The target is a DUF4177 domain-containing protein from an Anaerolineae bacterium.

Target sequence: MMKAHFHVPYSPEQPTVEHVESPIIYQREPLIWRYKLLTRDLDKHDTPPSEAELNELGAEGWEIAGIVAHGSRVYVYLKRVVS

Starting antibody Fv, with heavy (HC) and light (LC) chains each numbered sequentially: VH: DVQLQESGPSLVKPSQTLSLTCSVTGDSIRGGAWSWIRKFPGNRLEYMGYVFYGNGTNYNPSLKSRISITRDTSKNQYYLDLNSVTTEDTATYYCANTFFEYWGQGTLVTVSA VL: DIVLTQSPATLSVTPGNSVSLSCRASQSINEDLHWYQQKSHESPRLLIKYASYRHSGIPSRFRGRGRGTRFRLSINSVETEDFGMYFCQQDDTKPYTFGGGTKLEIK

The two are predicted to dock like this:
């Protein structure tokens, strides 16, 4: 299982009951993100990350946050949850 | 709770293949990456490699073509094969998940004639 | 490979006192440095991830700091259960590597 803290908001528009057990209240904690930058220079025979490379990064918990191309370079920004 | 447990022989002869199994409970090995790490006499730890989705692998170059890490998702197990062992491969072998949060108890493997 | 050099190799301390353990990387690893404790006959236990974030269940007396090439683990008011080996580990650059360890022992 990937390391992630999940917090489910509690806010039902309820039915009313005479005796109500306390709801499960999930404390919302802010997600803390770590970022990684992959840079590829197409003029130097690099290629954008392959599907195989992305699948390995995904297995380590990385998600693409954005891709920027400028000149001959491709910048791939990845993020994953620390906490 | 995620639990990992190593199993396999404790004694292997030089030139043979060291083969270990890691059994995982409390999580599926279909996702994430699943690692082997060893600890030599003298407390030196070495990352060996991992296996992940699609049976992809990452191996420490120090082990080059001697290492193979595979998995069987139907049994929720993954495996270490280390070929052509020498006495320098004597170590305690651990399995661990991607972030090394959960470790097995470790199994000492002695390579001796 | 990135070499992690831990110092001192052995650190003797009286319970109740505080200590600081160092880990130095041979090149920048940003904050991708993690700390583990290993007691005799036990598996490693994750203490601190990403230089400064305590893993779930780790007492607040354990604190990590650092960025780039220099990292420290502090233990305020050492308790008897804290004695054992401490390892740093980096996952910035493959292959992942571990430091040589610091043995924390009773004075």
């Amino acid at each position: 299982m990937m390391k992630a803290h999940f917090h489910v908001p509690y806010s039902p528009e309820q039915p009313t009951v005479e005796h109500v057990e306390s709801p499960i209240i999930y404390q919302r904690e802010p997600l803390i993100w770590r970022y990684k930058l992959l840079t590829r220079d197409l003029d130097k025979h690099d290629t954008p990350p392959s599907e195989a490379e992305l699948n390995e990064l995904g297995a380590e918990g990385w998600e693409i946050a954005g891709i920027v191309a400028h000149g001959s370079r491709v910048y791939v920004y990845l993020k994953r949850v620390v906490s | 709770d995620v639990q990992l447990q190593e199993s396999g022989p404790s004694l292997v002869k030089p030139s043979q293949t060291l083969s270990l199994t890691c059994s995982v409970t409390g999580d599926s090995i279909r996702g994430g990456a699943w690692s082997w790490i060893r600890k030599f006499p003298g407390n030196r730890l070495e990352y060996m490699g991992y296996v992940f989705y699609g049976n992809g692998t990452n191996y420490n170059p120090s082990l080059k073509s001697r290492i193979s890490i595979t998995r069987d998702t139907s049994k929720n197990q993954y495996y270490l094969d280390l070929n052509s062992v020498t006495t320098e491969d004597t170590a305690t072998y651990y399995c661990a998940n991607t972030f090394f949060e959960y470790w097995g108890q470790g199994t000492l493997v002695t390579v001796s004639a | 490979d990135i070499v992690l050099t831990q110092s001192p190799a052995t650190l003797s301390v009286t319970p109740g006192n505080s200590v600081s353990l160092s880990c130095r990387a041979s090149q920048s690893i940003n904050e991708d440095l993690h700390w583990y404790q290993q007691k005799s006959h036990e598996s490693p236990r994750l203490l601190i991830k990403y230089a400064s974030y305590r893993h779930s269940g780790i007492p607040s007396r354990f604190r990590g700091r650092g960025r780039g090439t220099r990292f420290r683990l502090s233990i305020n008011s050492v308790e008897t259960e804290d004695f054992g080996m401490y390892f740093c580990q980096q996952d910035d650059t493959k292959p992942y590597t571990f430091g040589g360890g610091t043995k924390l022992e009773i004075k």

All structures and effects on binding described here are computer predictions rather than measurements.

## Mutant 1

HC A33L in CDR-H1 is paired with LC D92Y in CDR-L3. Neither original residue has assignable contacts, because the starting design does not dock reliably. The pair is predicted to be damaging. Docking stays uncertain, so contacts offer no explanation, and the start remains the incumbent.

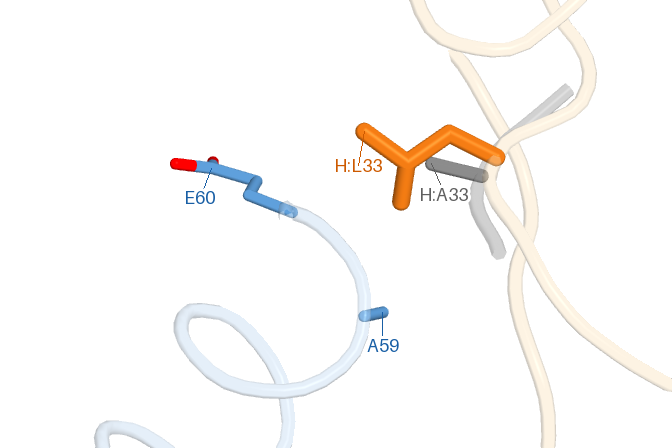
HC A33L near target A59 and E60, with old side chains gray, new ones orange and target residues blue. Here and below, any dashes link polar atoms that lie close in one sampled model; the text goes by what most predictions agree on, which may be fewer bonds.

## Mutant 2

HC Y50F and HC F52Y move a hydroxyl between two CDR-H2 rings whose contacts are so far undefined. The modelled interface improves, making this mutant the incumbent. A definite pose appears on a target helix: HC F50 rests against E56 and E60, and HC Y52 against N55, E56 and A59. The rings plausibly cover the nonpolar parts of these side chains, though neither swap can take sole credit.

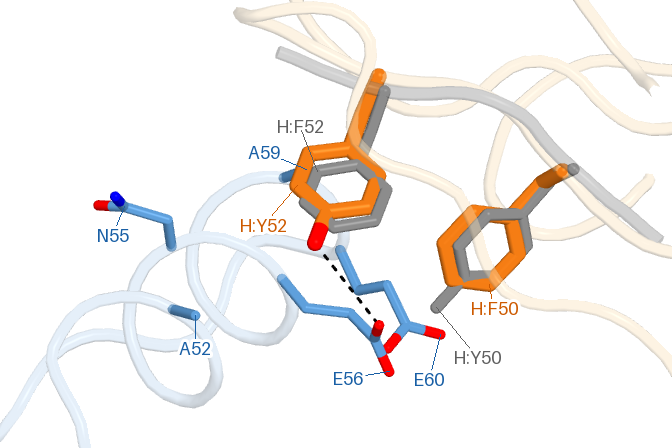
HC Y50F and F52Y beside target N55, E56, A59 and E60.

## Mutant 3

HC N58Y replaces a CDR-H2 hydrogen bond partner of target E56, while HC T98M replaces a CDR-H3 residue lying against target E60. Predicted binding is reduced, and the pose becomes uncertain. Compact polar residues may fit beside these glutamates better than larger ones.

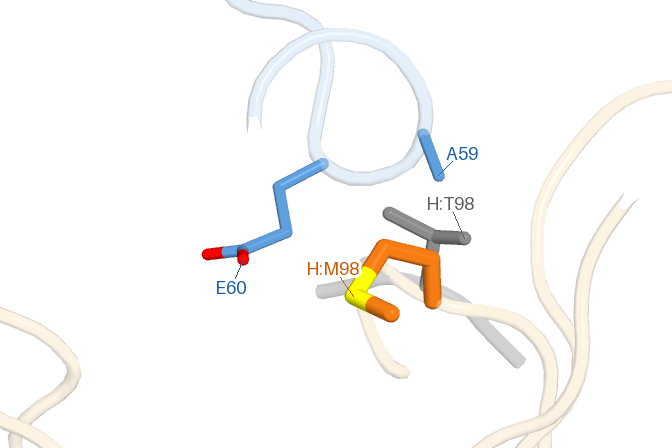
HC T98M near target A59 and E60.

## Mutant 4

HC E101N alters a CDR-H3 residue with no persistent target contact. LC D92Y alters one whose backbone hydrogen-bonds to target K36. The result is a predicted gain, and both swaps are kept.

HC N101 still makes no lasting contact, and LC Y92 retains the backbone bond. Meanwhile LC E31 leaves target R34 and LC Y53 leaves target V82. These contacts do not explain the gain, although removing two negative charges may help near the acidic helix.

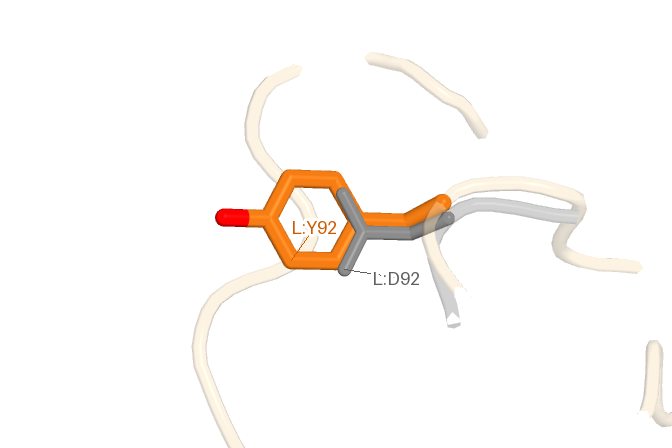
LC D92Y, with no target residue close enough to draw.

## Mutant 5

HC F99D replaces a CDR-H3 ring touching target M1, R80 and S83. LC Y96G removes a CDR-L3 side chain that hydrogen-bonds to target E60. Together they are predicted to diminish binding sharply, and no reliable pose remains. Losing two rings probably hollows out the interface, and the aspartate may also repel E60.

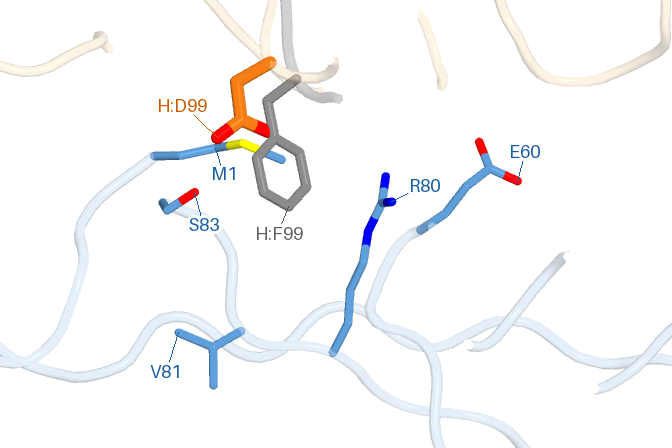
HC F99D laid onto the earlier pose, near target M1, E60, R80 and S83.

## Mutant 6

LC D32Y replaces the CDR-L1 salt bridge partner of target R34. LC Y50K replaces a CDR-L2 ring that lies against target R34 and V82 and hydrogen-bonds to R80. The predicted loss is large, with docking now unresolved. Removing an acid and adding a lysine beside two arginines probably creates an unfavorable charge balance.

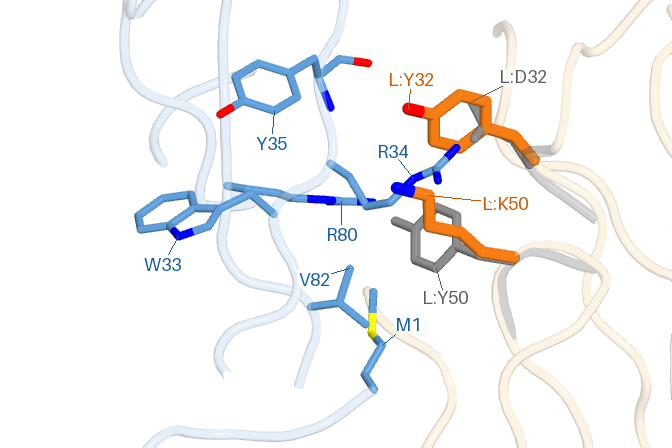
LC D32Y and Y50K laid onto the earlier pose, near target R34, R80 and V82.

## Mutant 7

HC Y52V, HC T57R and LC Y92F come together. The old residues respectively cover target N55, E56 and A59, graze E56, and bond to K36 through the backbone. The modelled interface deteriorates severely and loses its defined pose. Valine's smaller coverage of the helix is a likely cause, since phenylalanine could still make the backbone bond, but the arginine may contribute.

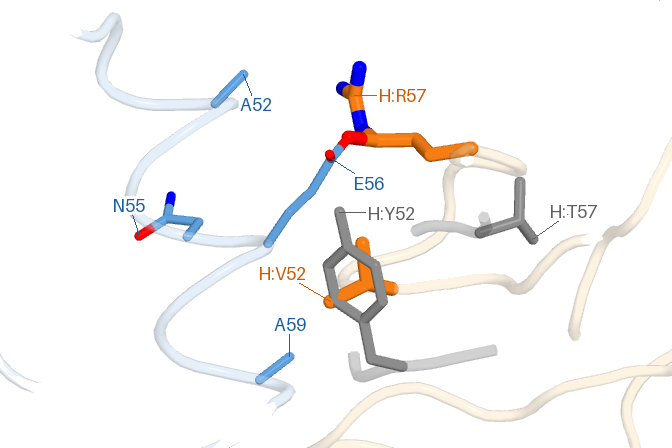
HC Y52V and T57R beside target N55, E56 and A59.

## Mutant 8

LC Y53I changes a CDR-L2 ring touching target I32. In CDR-L3, LC D91S changes the salt bridge partner of target R80, and LC Y92E the residue bonded to target K36. Predicted binding is essentially unchanged, so the incumbent stays. LC I53 meets V82, LC S91 has no steady partner, and LC E92 only brushes K36. The salt bridge appears dispensable here, unless the other swaps compensate.

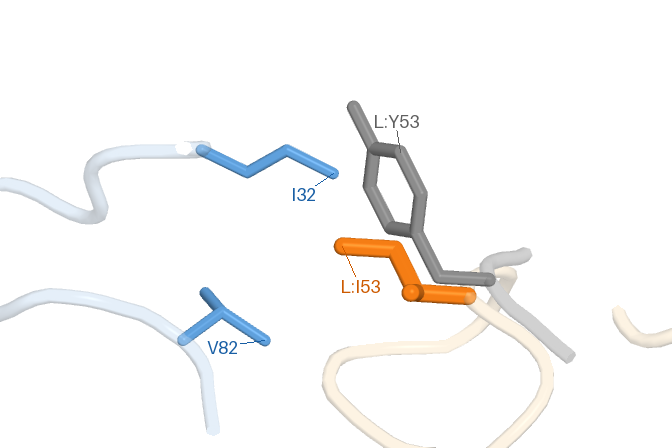
LC Y53I near target I32 and V82.

## Mutant 9

HC G32N adds a side chain where CDR-H1 skims target A59, and LC Y50P replaces the ring contacting target R34, R80 and V82. The combination is predicted to be highly damaging, leaving no dependable pose. Either swap could distort its loop, since glycine allows unusual backbone angles and proline restricts them.

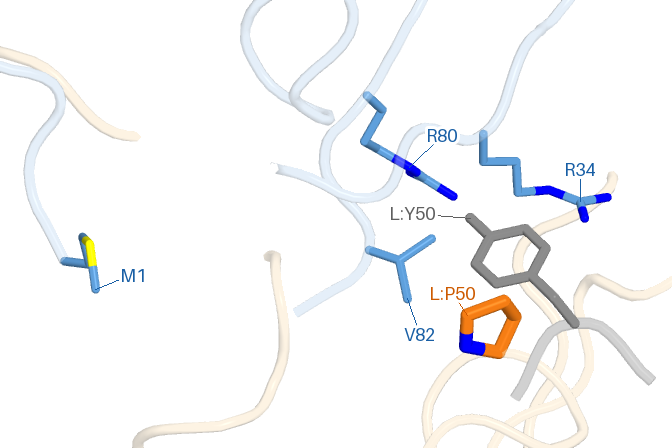
LC Y50P near target R34, R80 and V82.

## Mutant 10

HC Y53E replaces a CDR-H2 tyrosine that rests on and hydrogen-bonds to target N55. LC Y50R replaces the tyrosine beside target R34, R80 and V82. Predicted binding is greatly reduced, and the model cannot settle on a pose. Both swaps may introduce repulsion: glutamate approaches the acidic helix, and arginine approaches two other arginines.

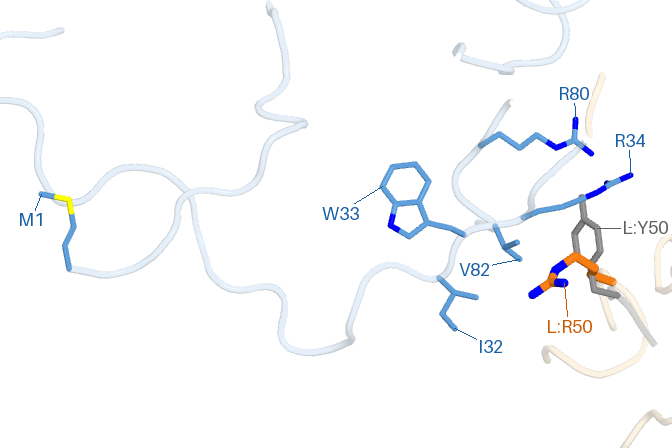
LC Y50R near target R34, R80 and V82.

## Mutant 11

HC F50L, Y53V and F99L make three aromatic residues aliphatic. The first touches target E56 and E60, the second N55, and the third M1, R80 and S83. A large predicted loss follows, with no trustworthy pose. Hydrophobicity alone seems insufficient, perhaps because at least one site needs a broad, flat ring or the tyrosine's hydrogen bond.

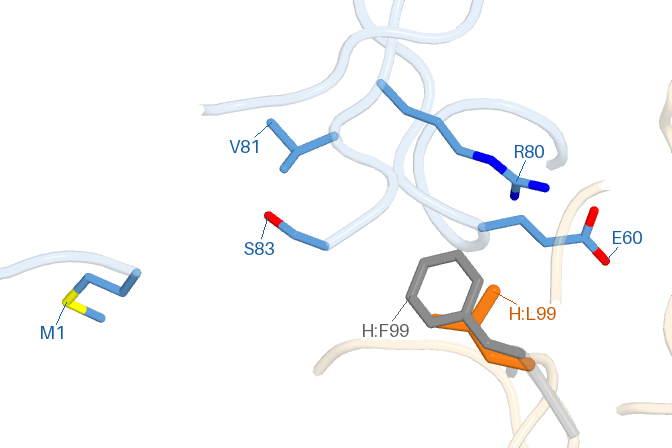
HC F99L near target M1, E60, R80 and S83.

## Mutant 12

HC Y52W enlarges the ring over target N55, E56 and A59, while HC F99N replaces the ring against target M1, R80 and S83. This mutant is predicted to diminish binding, and its placement is uncertain. Tryptophan may crowd the helix, or asparagine may cover too little. All three replacements of HC F99 so far accompany predicted losses, though none is tested alone.

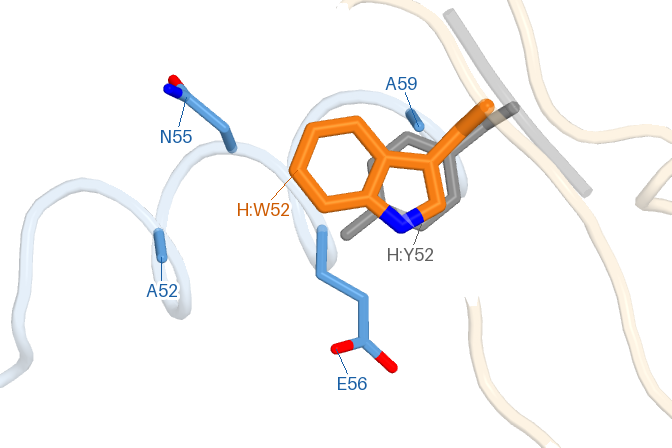
HC Y52W beside target N55, E56 and A59.

## Mutant 13

HC T57K changes a residue just reaching target E56. LC K49L changes a framework lysine that touches target V82 and hydrogen-bonds to the S83 backbone. The swaps are predicted to be tolerated, without displacing the incumbent.

HC K57 remains marginal, and LC L49 keeps only the V82 contact. The LC D32 salt bridge to target R34 and the LC Y92 bond to target K36 also disappear, suggesting that these polar links add little here.

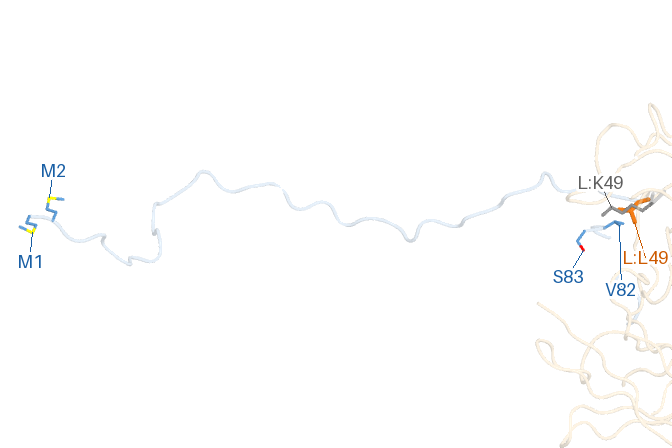
LC K49L near target V82 and S83.

## Mutant 14

HC F50S removes the ring against target E56 and E60. LC Y50F keeps the ring against target R34 and V82 but drops the hydroxyl available to R80. The modelled interface deteriorates, and docking becomes ambiguous. Uncovering the helix is the more drastic change and a plausible cause, but the hydroxyl could matter too.

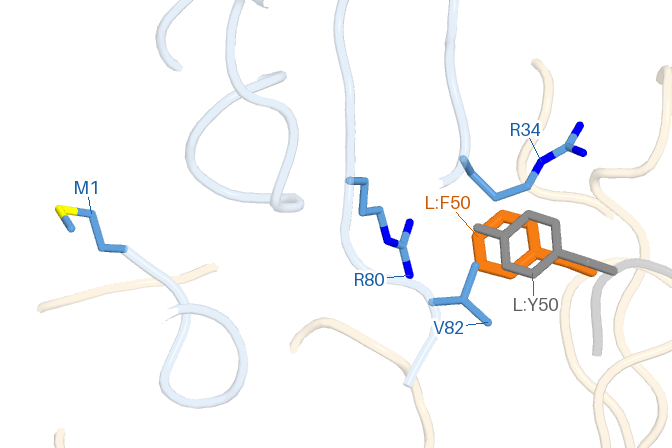
LC Y50F near target R34, R80 and V82.

## Mutant 15

Both swaps lie in CDR-L1: LC N30W replaces a residue without steady contacts, and LC D32L replaces the salt bridge partner of target R34. They are predicted to boost binding strongly, and this mutant becomes the incumbent.

LC W30 spreads across target Y35, K36, L37 and Y77, while LC L32 meets K36 and W62. LC E31 regains contact with target R34, LC Y53 hydrogen-bonds to it, and LC Y50 now packs against target R80. Burying this largely nonpolar strand surface probably outweighs the lost salt bridge.

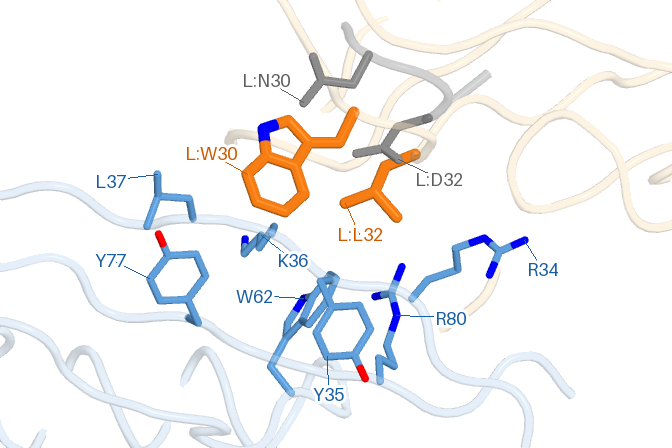
LC N30W and D32L among target R34, Y35, K36, L37, W62 and Y77.

## Mutant 16

HC R30T changes a CDR-H1 residue with no regular target contact. LC Y50G removes the ring against target R34, R80 and V82, along with its bond to R80. LC Y53F alters a residue touching target I32, R34 and V82 and bonded to R34. The trio is predicted to be advantageous and is carried forward.

HC T30 makes no steady contact, and LC F53 lies against target I32, V82 and S83. Target R34 now hydrogen-bonds to the LC G50 backbone and LC S52, and touches LC L32. Glycine may give R34 room that lysine, proline, arginine and phenylalanine would not, although companion swaps and the remodelled CDR-L1 cloud that comparison.

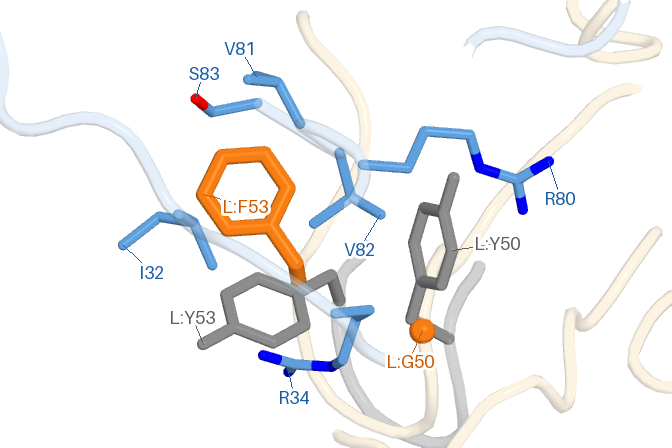
LC Y50G and Y53F near target I32, R34, R80, V82 and S83.

## Mutant 17

HC Y52F removes the hydroxyl from a residue that now hydrogen-bonds to target E56 and rests on E56 and A59. LC W30N replaces the ring spanning target Y35, K36, L37 and Y77. Predicted binding falls steeply.

HC F52 still covers the helix, without the bond, but LC N30 scarcely reaches Y35. LC Y92 also loses a bond to the target L37 backbone. The uncovered strand surface is the likelier main cause, though the two reversions are not separated.

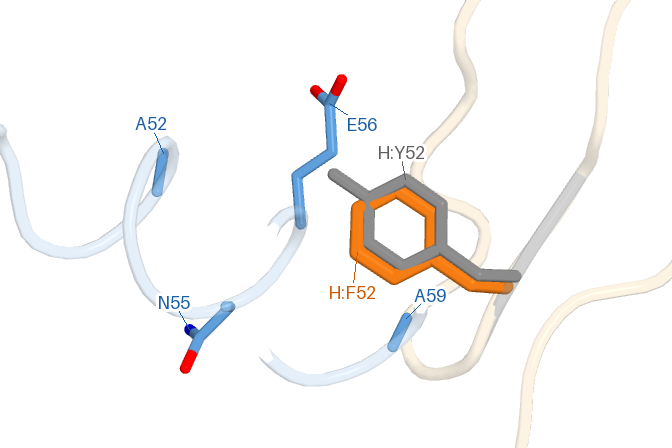
HC Y52F beside target N55, E56 and A59.

## Mutant 18

LC L32E puts an acid in place of the leucine against target R34, K36 and W62. LC K49L replaces the lysine that touches target V82 and now bonds to its backbone. The outcome is a large predicted loss.

LC L49 still touches V82. Target R34 forms salt bridges with LC E32 and D91 and a hydrogen bond with LC H34, while LC D91 gains a backbone bond to target K36. However, R34 loses its packing with LC E31 and its bond to LC G50, and LC W30 leaves target Y35. Because LC K49L appears in the neutral mutant 13, the glutamate is the stronger suspect, probably trading good packing for less useful charge pairing.

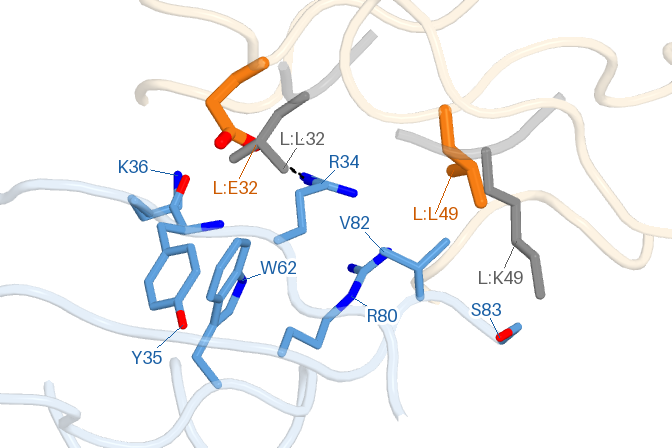
LC L32E and K49L near target R34, K36, W62 and V82.

## What the predictions favor

Mutant 16 is the best design overall, with a confidently modelled interface and predicted binding far above the start. It carries HC R30T, Y50F, F52Y and E101N, plus LC N30W, D32L, Y50G, Y53F and D92Y.

Final sequence: VH: DVQLQESGPSLVKPSQTLSLTCSVTGDSITGGAWSWIRKFPGNRLEYMGFVYYGNGTNYNPSLKSRISITRDTSKNQYYLDLNSVTTEDTATYYCANTFFNYWGQGTLVTVSA VL: DIVLTQSPATLSVTPGNSVSLSCRASQSIWELLHWYQQKSHESPRLLIKGASFRHSGIPSRFRGRGRGTRFRLSINSVETEDFGMYFCQQDYTKPYTFGGGTKLEIK

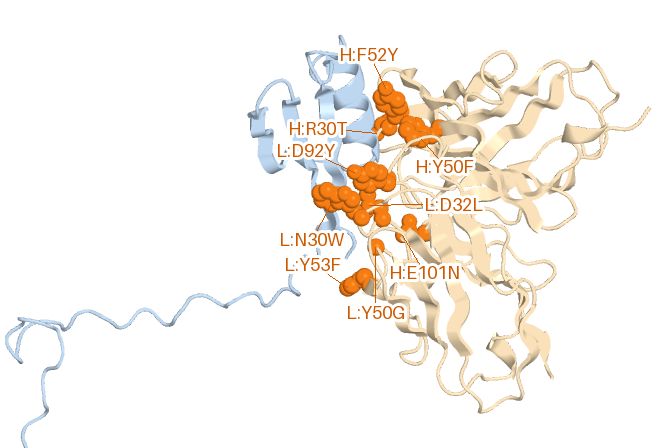
The final complex, with the target pale blue, the binder pale orange and side chains that differ from the start as orange spheres.

On the target's strands, the predictions favor nonpolar coverage: a large aromatic at LC 30 over Y35, K36, L37 and Y77, and leucine at LC 32 against R34, K36 and W62. Target R34 is accommodated by glycine at LC 50, a hydrogen bond from LC S52 and a salt bridge from LC E31. Nearby, LC F53 covers target I32, V82 and S83, and HC F99 rests on target R80.

Along the helix bearing N55, E56, A59 and E60, they favor rings at HC 50, 52 and 53, with compact polar residues at HC 58 and 98. LC Y96 hydrogen-bonds to target E60, LC K94 pairs with both glutamates, and HC A33 bonds backbone to backbone with target A59.

Because every mutant combines swaps, these preferences are inferences. They argue against shrinking the heavy-chain rings, adding acids near the helix, placing positive charge or proline at LC 50, and giving up nonpolar packing at LC 32 for a salt bridge.